# Nanobody mutations against ATP synthase subunit delta

The target was ATP synthase subunit delta from Acidobacteriota, possibly a single domain of it.

Target sequence: MAPGGNPAGRFKTEEYRIMSMAIASRYAQALADALGPKGDFGQMQKELEDFAGIWRESDDLRQVLVSPTIPVEQKRSVLDIVIQKLGLSLMAGNFLRVLLVNYRMPLLKEVMGAFHKAANDRLGIVEVQVSCAQDLMPEEKEALRKKFAELTGRIVEMKFRREEKLLGGIQARVGSTIYDGSAQGYLDRLRGQLMST

Starting nanobody, numbered sequentially along the chain: QVQLAETGGGLVQPGGARTLSCAASESITNFFSMGWYRQAPGKPRELVAEIIPYLKTKYGDSLKGRFTISRDNAANTVNLQMNNLAPEDTALYYCNALDIRRGRSEDYWGQGTQVTVSS

Structure prediction before any mutation:
């Protein structure tokens, strides 16, 4: 089966996703550039998440800001009120206004995901995606974090996912590199290290 | 036309408590936010407390945790519990509702209820 379903509308699912991710990446990189090397990426992520929370929960806000029948000046007026009530910084508010006037508000989730990646790149944080057939104990998760921090020489952000199709193994992805260890030997070594401390 | 009606005001001794209630002519869930403001003589209207669903409630800086806002969907009211009242809390208290339906922001205000804390 082809990956993903048809999300909606007249476009092919994969082409729409690729276009949306490319557009979102451009906005995210522009925001990261505007913040600069000493910008507070964490604070920006928090501010965007505050707005995204309302975006996800308020049907009225979504209908207003994406409606083709509402003039952009009215949409901007509503957005400005929401920005004020959330106490967003000037830069966060301006970024949301740019998304609004360019008709990109529906891509907010993708833009935030791309910004997270851009922020990690600028901060030297490496994302490690771990797929495992079984849920890991907190001690096992921390041991893996330490191992990947040692392996990469970088600060790591761990993401864990249960994947039952892994026949008892662990698979970790770091960028384009995949680490696929033998299930029994790797787990035994990991457990031995945890027990020896 | 949305109508807001405040109740619960009156004269209070210092250190006392009051609960203000705001009833709306339509469901309070229709509004983007609801809140309480106050205006003392000769001063601008200031925020006391505001509820936006799904977010932490917001309070004015000078209230020192003495006030609590809540929504009662069953009674269709927004309530302000005020504790440890002092003379500086004397003001006309207004209920506010913000409606963003129809592509514009519209504020609705009640007529206000007076709270007077004896000096």
């Amino acid at each position: 089966m082809a990956p993903g379903g048809n999300p909606a509308g007249r476009f092919k699912t994969e082409e729409y996703r690729i276009m949306s991710m490319a557009i979102a990446s451009r906005y995210a990189q522009a925001l990261a550039d505007a913040l600069g090397p000493k910008g507070d990426f964490g604070q920006m992520q928090k501010e965007l998440e505050d707005f995204a929370g309302i975006w996800r929960e308020s049907d009225d806000l979504r209908q207003v800001l994406v409606s083709p029948t509402i003039p952009v000046e009215q949409k901007r007026s509503v957005l400005d009120i929401v920005i004020q009530k959330l106490g967003l910084s000037l830069m966060a508010g301006n970024f949301l206004r740019v998304l609004l006037v360019n008709y990109r508000m529906p891509l907010l989730k993708e833009v935030m995901g791309a910004f997270h990646k851009a922020a990690n790149d600028r901060l030297g944080i490496v994302e490690v995606q771990v797929s495992c057939a079984q849920d890991l104990m907190p001690e096992e998760k921390e041991a893996l974090r330490k191992k990947f921090a040692e392996l990469t020489g970088r600060i790591v952000e761990m993401k864990f996912r249960r994947e039952e199709k892994l026949l008892g193994g662990i698979q970790a992805r770091v960028g384009s590199t995949i680490y696929d260890g033998s299930a029994q030997g790797y787990l035994d070594r990991l457990r031995g290290q945890l027990m020896s401390t | 036309q949305v109508q807001l009606a405040e109740t619960g005001g009156g004269l209070v001794q210092p250190g006392g408590a009051r609960t203000l209630s705001c009833a709306a002519s339509e469901s309070i869930t229709n509004f983007f936010s609801m809140g309480w403001y106050r205006q003392a003589p000769g001063k601008p209207r200031e925020l006391v407390a505001e509820i936006i669903p799904y977010l932490k409630t917001k309070y004015g800086d000078s209230l020192k945790g003495r006030f609590t806002i809540s929504r009662d969907n069953a009674a269709n009211t927004v309530n302000l519990q005020m504790n440890n009242l002092a003379p500086e809390d004397t003001a006309l208290y207004y209920c506010n509702a913000l409606d963003i339906r129809r592509g514009r922001s519209e504020d609705y205000w009640g007529q206000g209820t007076q709270v007077t804390v004896s000096s």

All structures and binding effects described here are computed predictions, not measurements.

## Trial 1: I100T

Introducing I100T into the binder greatly lowered its predicted affinity relative to the starting design, the initial reference. Ile100, in CDR3, had packed against target Asp60, Leu61 and Val78, whereas the variant could not be docked reliably. Threonine is smaller and more polar, and probably suited this largely hydrophobic patch poorly.

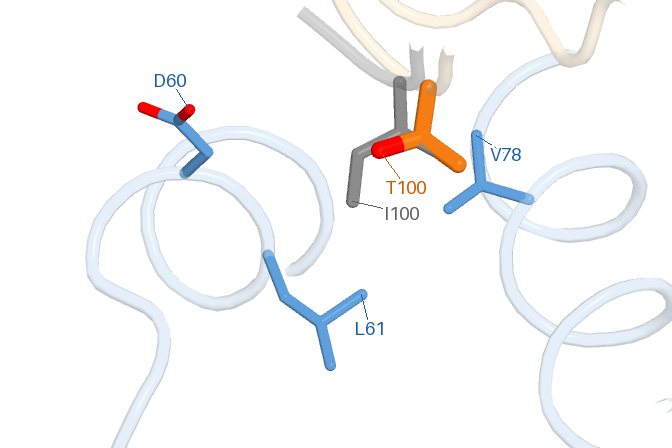
I100T near target Asp60, Leu61 and Val78, with the old side chain in gray, the new one in orange and target residues in blue. Only one of the repeated predictions is pictured each time, with dashes for its possible hydrogen bonds; a bond that most other predictions lack is treated as absent in the text.

## Trial 2: L55I

The L55I variant was predicted to bind about as well as the reference. In CDR2, Leu55 had contacted target Ile54 and Leu86. Isoleucine kept Ile54 and exchanged Leu86 for Gly53, while binder Lys56 gained a hydrogen bond to the Leu86 backbone. The two hydrophobic isomers appeared interchangeable, and leucine was retained.

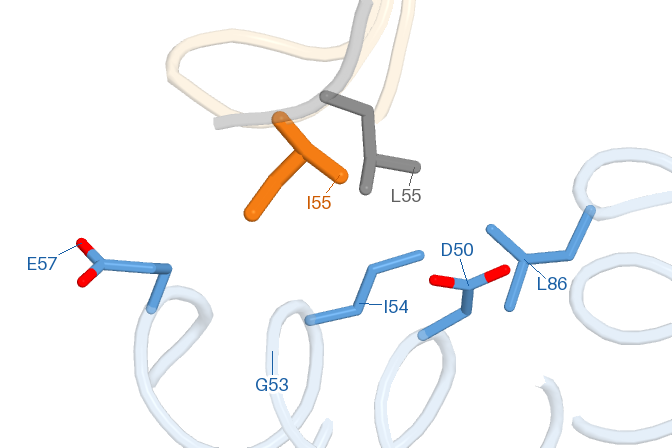
L55I with target Asp50, Gly53, Ile54, Glu57 and Leu86.

## Trial 3: I52G

The I52G variant outperformed the reference in modelled binding and replaced it. Ile52, in CDR2, had rested on target Lys85, while glycine made no stable contact. Binder Tyr54 gained packing on target Ile54 and Ser58, and binder Leu55 lost target Ile54 and Leu86. The benefit may therefore have come from a resettling of the loop.

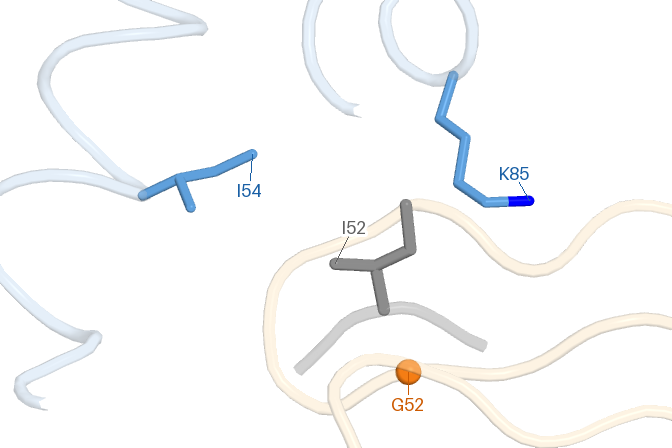
I52G with target Ile54 and Lys85.

## Trial 4: L98F

With L98F, predicted binding was sharply diminished. Leu98, in CDR3, had lain against target Lys85, whose long aliphatic stem offers a surface for hydrophobic packing. The variant had no dependable binding mode, suggesting that this version of the binder could not accommodate the larger ring.

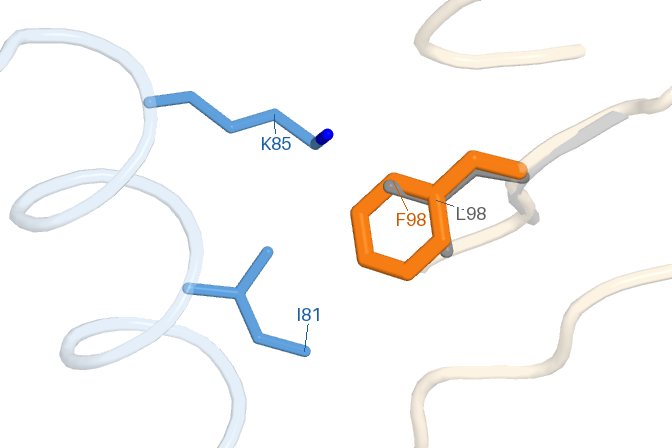
L98F, superimposed on the earlier design's pose, with target Ile81 and Lys85.

## Trial 5: I100Y

Introducing I100Y greatly reduced the computed affinity. Binder Ile100 had been packed against target Leu61 and Val78, and the tyrosine variant's position on the target was uncertain. Together with the threonine result, this suggested a site suited to a medium-sized aliphatic side chain, with little tolerance for a bulky, hydroxyl-bearing ring.

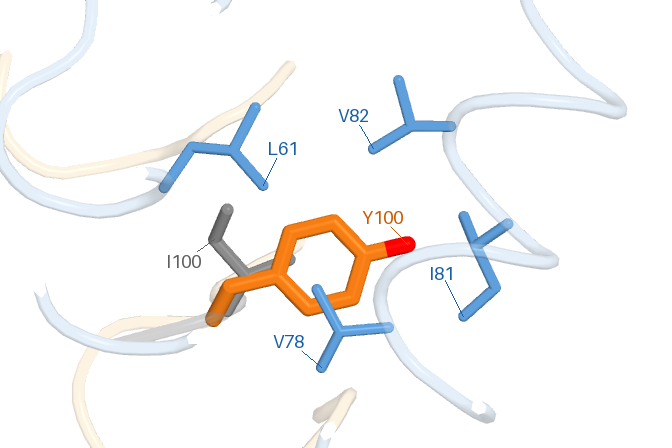
I100Y, superimposed on the earlier design's pose, with target Leu61, Val78, Ile81 and Val82.

## Trial 6: S105V

The S105V variant was expected to bind more avidly than the reference and was carried forward. Ser105, in CDR3, had packed only on target Ile81, while valine also reached Ser77 and Val78. Replacing a small polar side chain with a branched hydrophobic one plausibly covered more of this helix's nonpolar face.

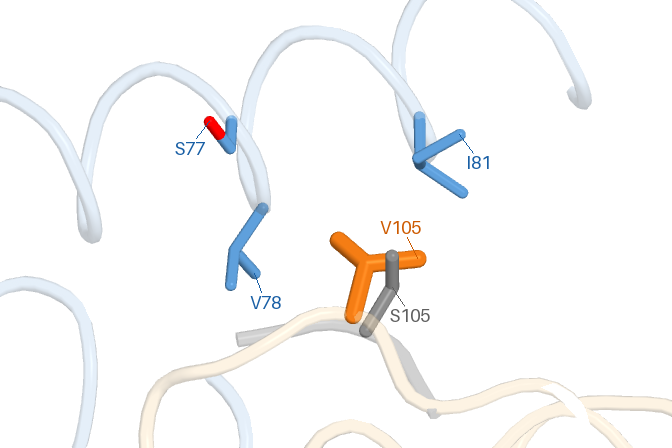
S105V with target Ser77, Val78 and Ile81.

## Trial 7: L98F

Repeated on the design carrying Gly52 and Val105, L98F fell far short of the reference in predicted binding. Binder Leu98 had only grazed target Ile81 and Lys85, and phenylalanine packed on Lys85. This apparently closer contact did not explain the loss.

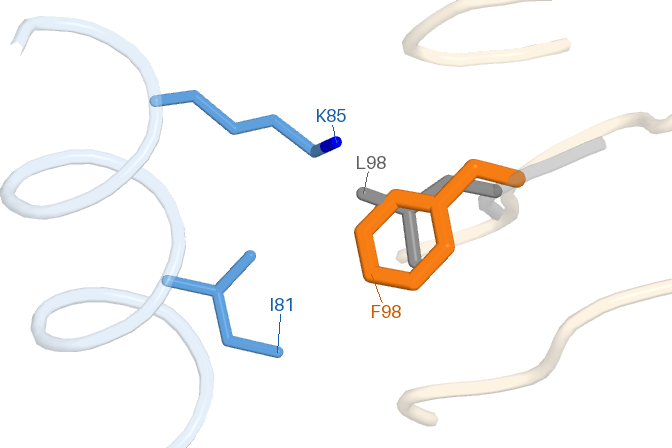
L98F with target Ile81 and Lys85.

## Trial 8: G103S

The mutation G103S strongly diminished modelled binding. Gly103, in CDR3, had made light contact with target Val64, Ile70, Gln74 and Val78, and no reliable complex emerged with serine. Glycine permits close approach and unusual backbone angles, either of which even a small side chain might have disturbed.

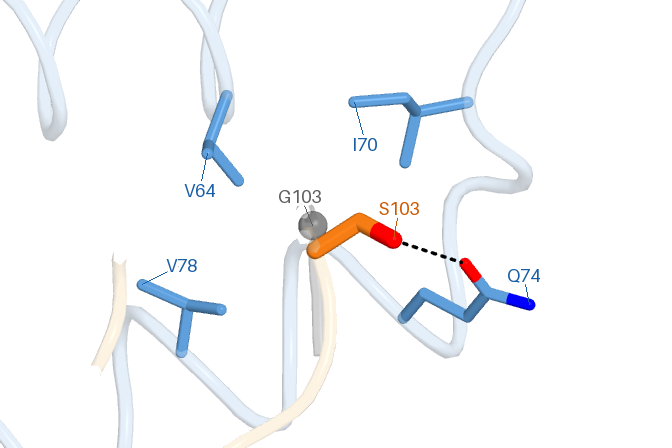
G103S with target Val64, Ile70, Gln74 and Val78.

## Trial 9: F32M, I100V, R101A and V105G

Introducing F32M, I100V, R101A and V105G together greatly lowered the predicted affinity. Phe32, in CDR1, had packed on target Ile54, Val82 and Lys85. In CDR3, Ile100 had contacted target Leu61 and Val78, Arg101 had contacted Asp60, and Val105 had covered Ser77, Val78 and Ile81. The variant could not be placed with confidence. Every mutation reduced side-chain bulk, so lost packing was a plausible cause, although none could be blamed individually.

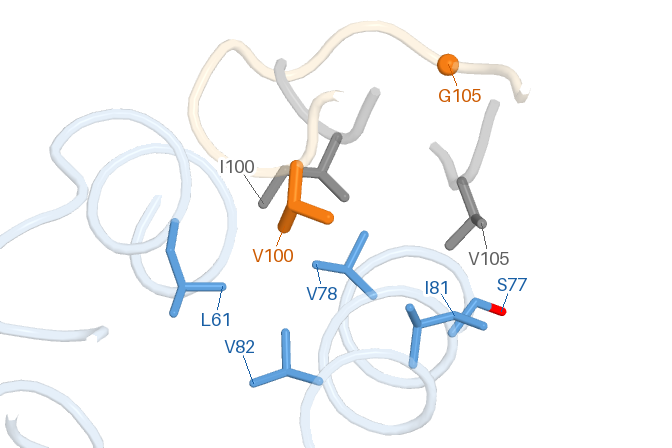
I100V and V105G, superimposed on the earlier design's pose, with target Leu61, Ser77, Val78, Ile81 and Val82.

## Trial 10: N30K, F32V, R104V and V105T

The variant combining N30K, F32V, R104V and V105T was predicted to bind far less avidly than the reference. Binder Asn30 had merely brushed target Asp60, as binder Arg104 had Gln74 and Val78, while binder Phe32 and Val105 held the firmer contacts described above. No trustworthy binding mode remained. Shrinking the first of these hydrophobic anchors and making the second polar may have contributed, but the effects were not separated.

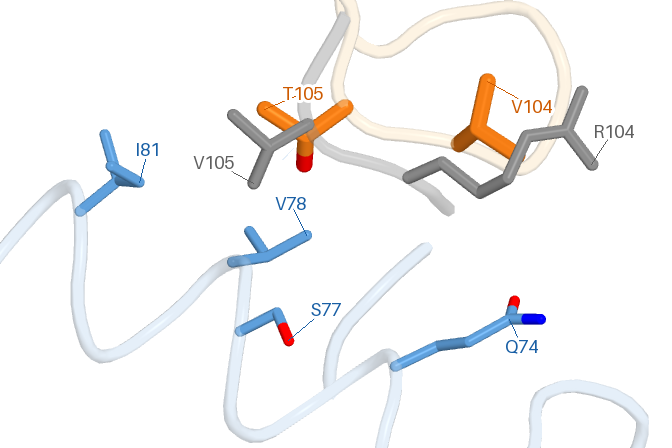
V105T and R104V, superimposed on the earlier design's pose, with target Gln74, Ser77, Val78 and Ile81.

## Trial 11: G103N

The G103N variant underperformed the reference by a wide margin in computed binding. Binder Gly103 had skimmed target Val64, Ile70, Gln74 and Val78, whereas asparagine, like serine, left the complex poorly defined. A polar side chain again seemed ill suited to this mostly nonpolar spot.

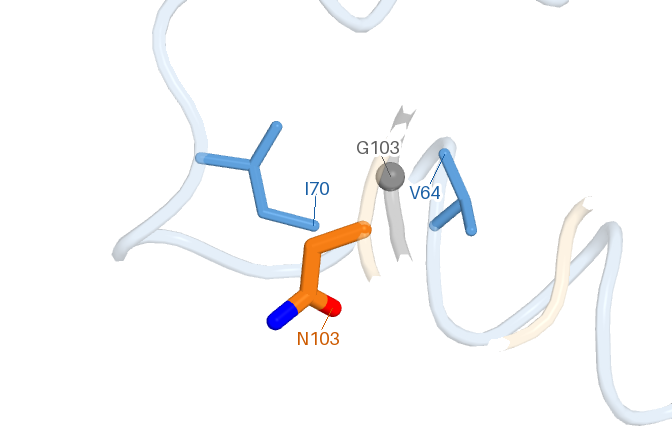
G103N with target Val64 and Ile70.

## Trial 12: R102G

With R102G, predicted binding was enhanced, and the variant became the reference. Arg102, in CDR3, had made no persistent target contact, while glycine lightly touched target Val64, Ile70 and Gln74. Removing a long, charged side chain may have let the loop, now with adjacent glycines, settle closer to the target.

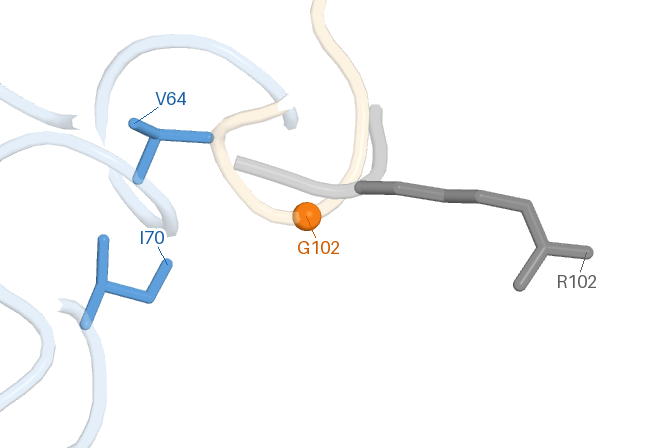
R102G with target Val64 and Ile70.

## Trial 13: L98F

Introducing L98F into the Gly102 design greatly lowered the expected affinity. Phenylalanine packed on target Ile81 and Lys85, which leucine had touched only lightly, and binder Ile100 gained contact with target Asp60. However, binder Glu50 lost its packing on Lys85. The ring may have disturbed the arrangement around that lysine in this background.

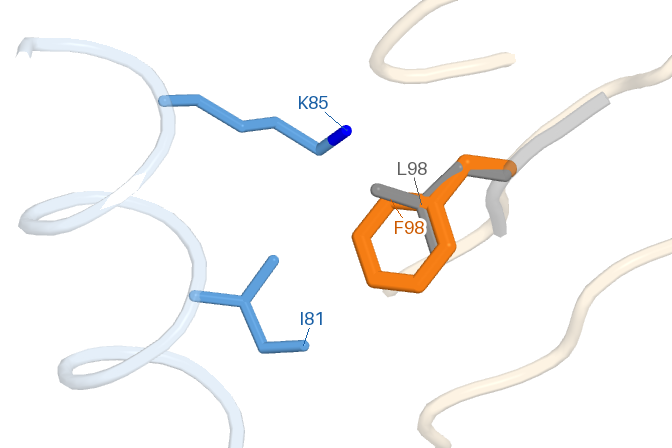
L98F with target Ile81 and Lys85.

## Trial 14: G52I, P53L, L98F and I100L

The variant combining G52I, P53L, L98F and I100L was predicted to bind more avidly than the reference and succeeded it. In CDR2, the restored Ile52 packed on target Lys85, and Leu53 packed on target Ile54, Glu57 and Ser58; neither Gly52 nor Pro53 had made lasting contact. In CDR3, Phe98 turned glancing contacts with target Ile81 and Lys85 into packing, while Leu100 kept target Leu61 and Val78 and added Asp60.

Elsewhere, binder Ser33 gained a hydrogen bond to target Lys85, and binder Leu55 moved from Lys85 to target Ile54 and Glu57. Binder Tyr54 lost its packing on target Ile54 and Ser58.

Broader hydrophobic coverage of the target helices may have produced the gain, but no single mutation could be credited. L98F alone had been damaging in every Gly52 background tested, so its effect probably depended on the accompanying changes.

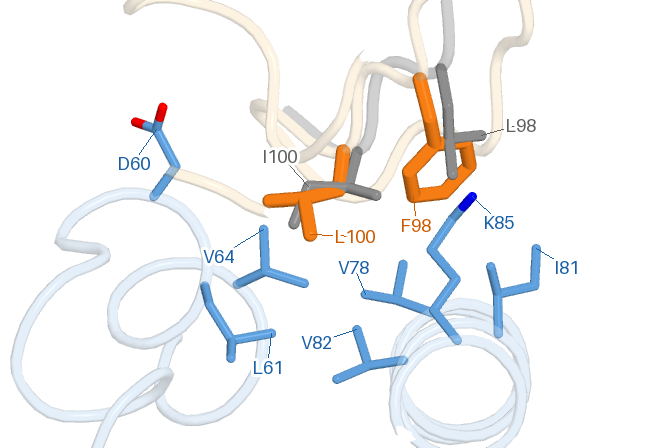
I100L and L98F with target Asp60, Leu61, Val64, Val78, Ile81, Val82 and Lys85.

## Trial 15: G103Q

The G103Q variant underperformed the reference in predicted binding. Glutamine preserved the backbone hydrogen bond that binder Gly103 now made to target Gln74 and added packing on target Ile70. However, binder Leu100 and Arg101 lost contact with target Asp60, and binder Lys58 lost its hydrogen bond to the target Lys85 backbone. Making room for a side chain may have shifted the binder, outweighing the new contact.

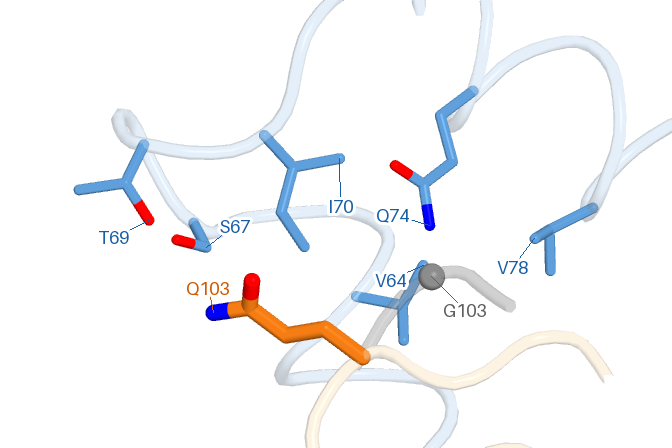
G103Q with target Val64, Ser67, Thr69, Ile70, Gln74 and Val78.

## Final design and target preferences

The best design came from trial 14 and differed from the start by P53L, L98F, I100L, R102G and S105V. Its interface was modelled with confidence, and its predicted binding was far better than the starting design's.

Final sequence: QVQLAETGGGLVQPGGARTLSCAASESITNFFSMGWYRQAPGKPRELVAEIILYLKTKYGDSLKGRFTISRDNAANTVNLQMNNLAPEDTALYYCNAFDLRGGRVEDYWGQGTQVTVSS

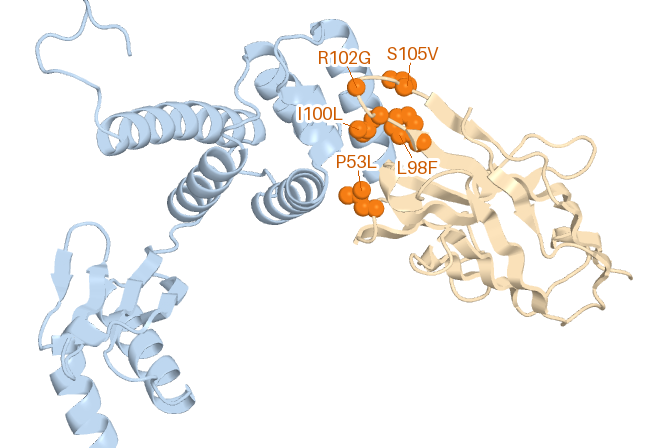
The whole final complex, with the target in pale blue, the binder in pale orange and side chains that differ from the start as orange spheres.

The predictions favored hydrophobic coverage of the target's helices. This meant a medium-sized aliphatic side chain at binder position 100 against target Leu61 and Val78, and valine at 105 against target Ser77 and Val78. Binder Phe32, Leu53 and Leu55 gathered around target Ile54, with isoleucine an acceptable alternative at 55.

Target Lys85 was a focal point. Binder Phe32, Ile52 and Phe98 packed on it, Glu50 formed a salt bridge, and Ser33 and Lys58 hydrogen-bonded to it, the latter through the target's backbone. Binder Lys56 also paired with target Asp50, and binder Tyr54 hydrogen-bonded to target Glu57, though these polar contacts were not tested directly.

Near target Val64, Ile70 and Gln74, the predictions favored glycine at binder positions 102 and 103. They disfavored polar side chains at 103, threonine or tyrosine at 100, shrinking several packing residues at once, and phenylalanine at 98 without accompanying changes.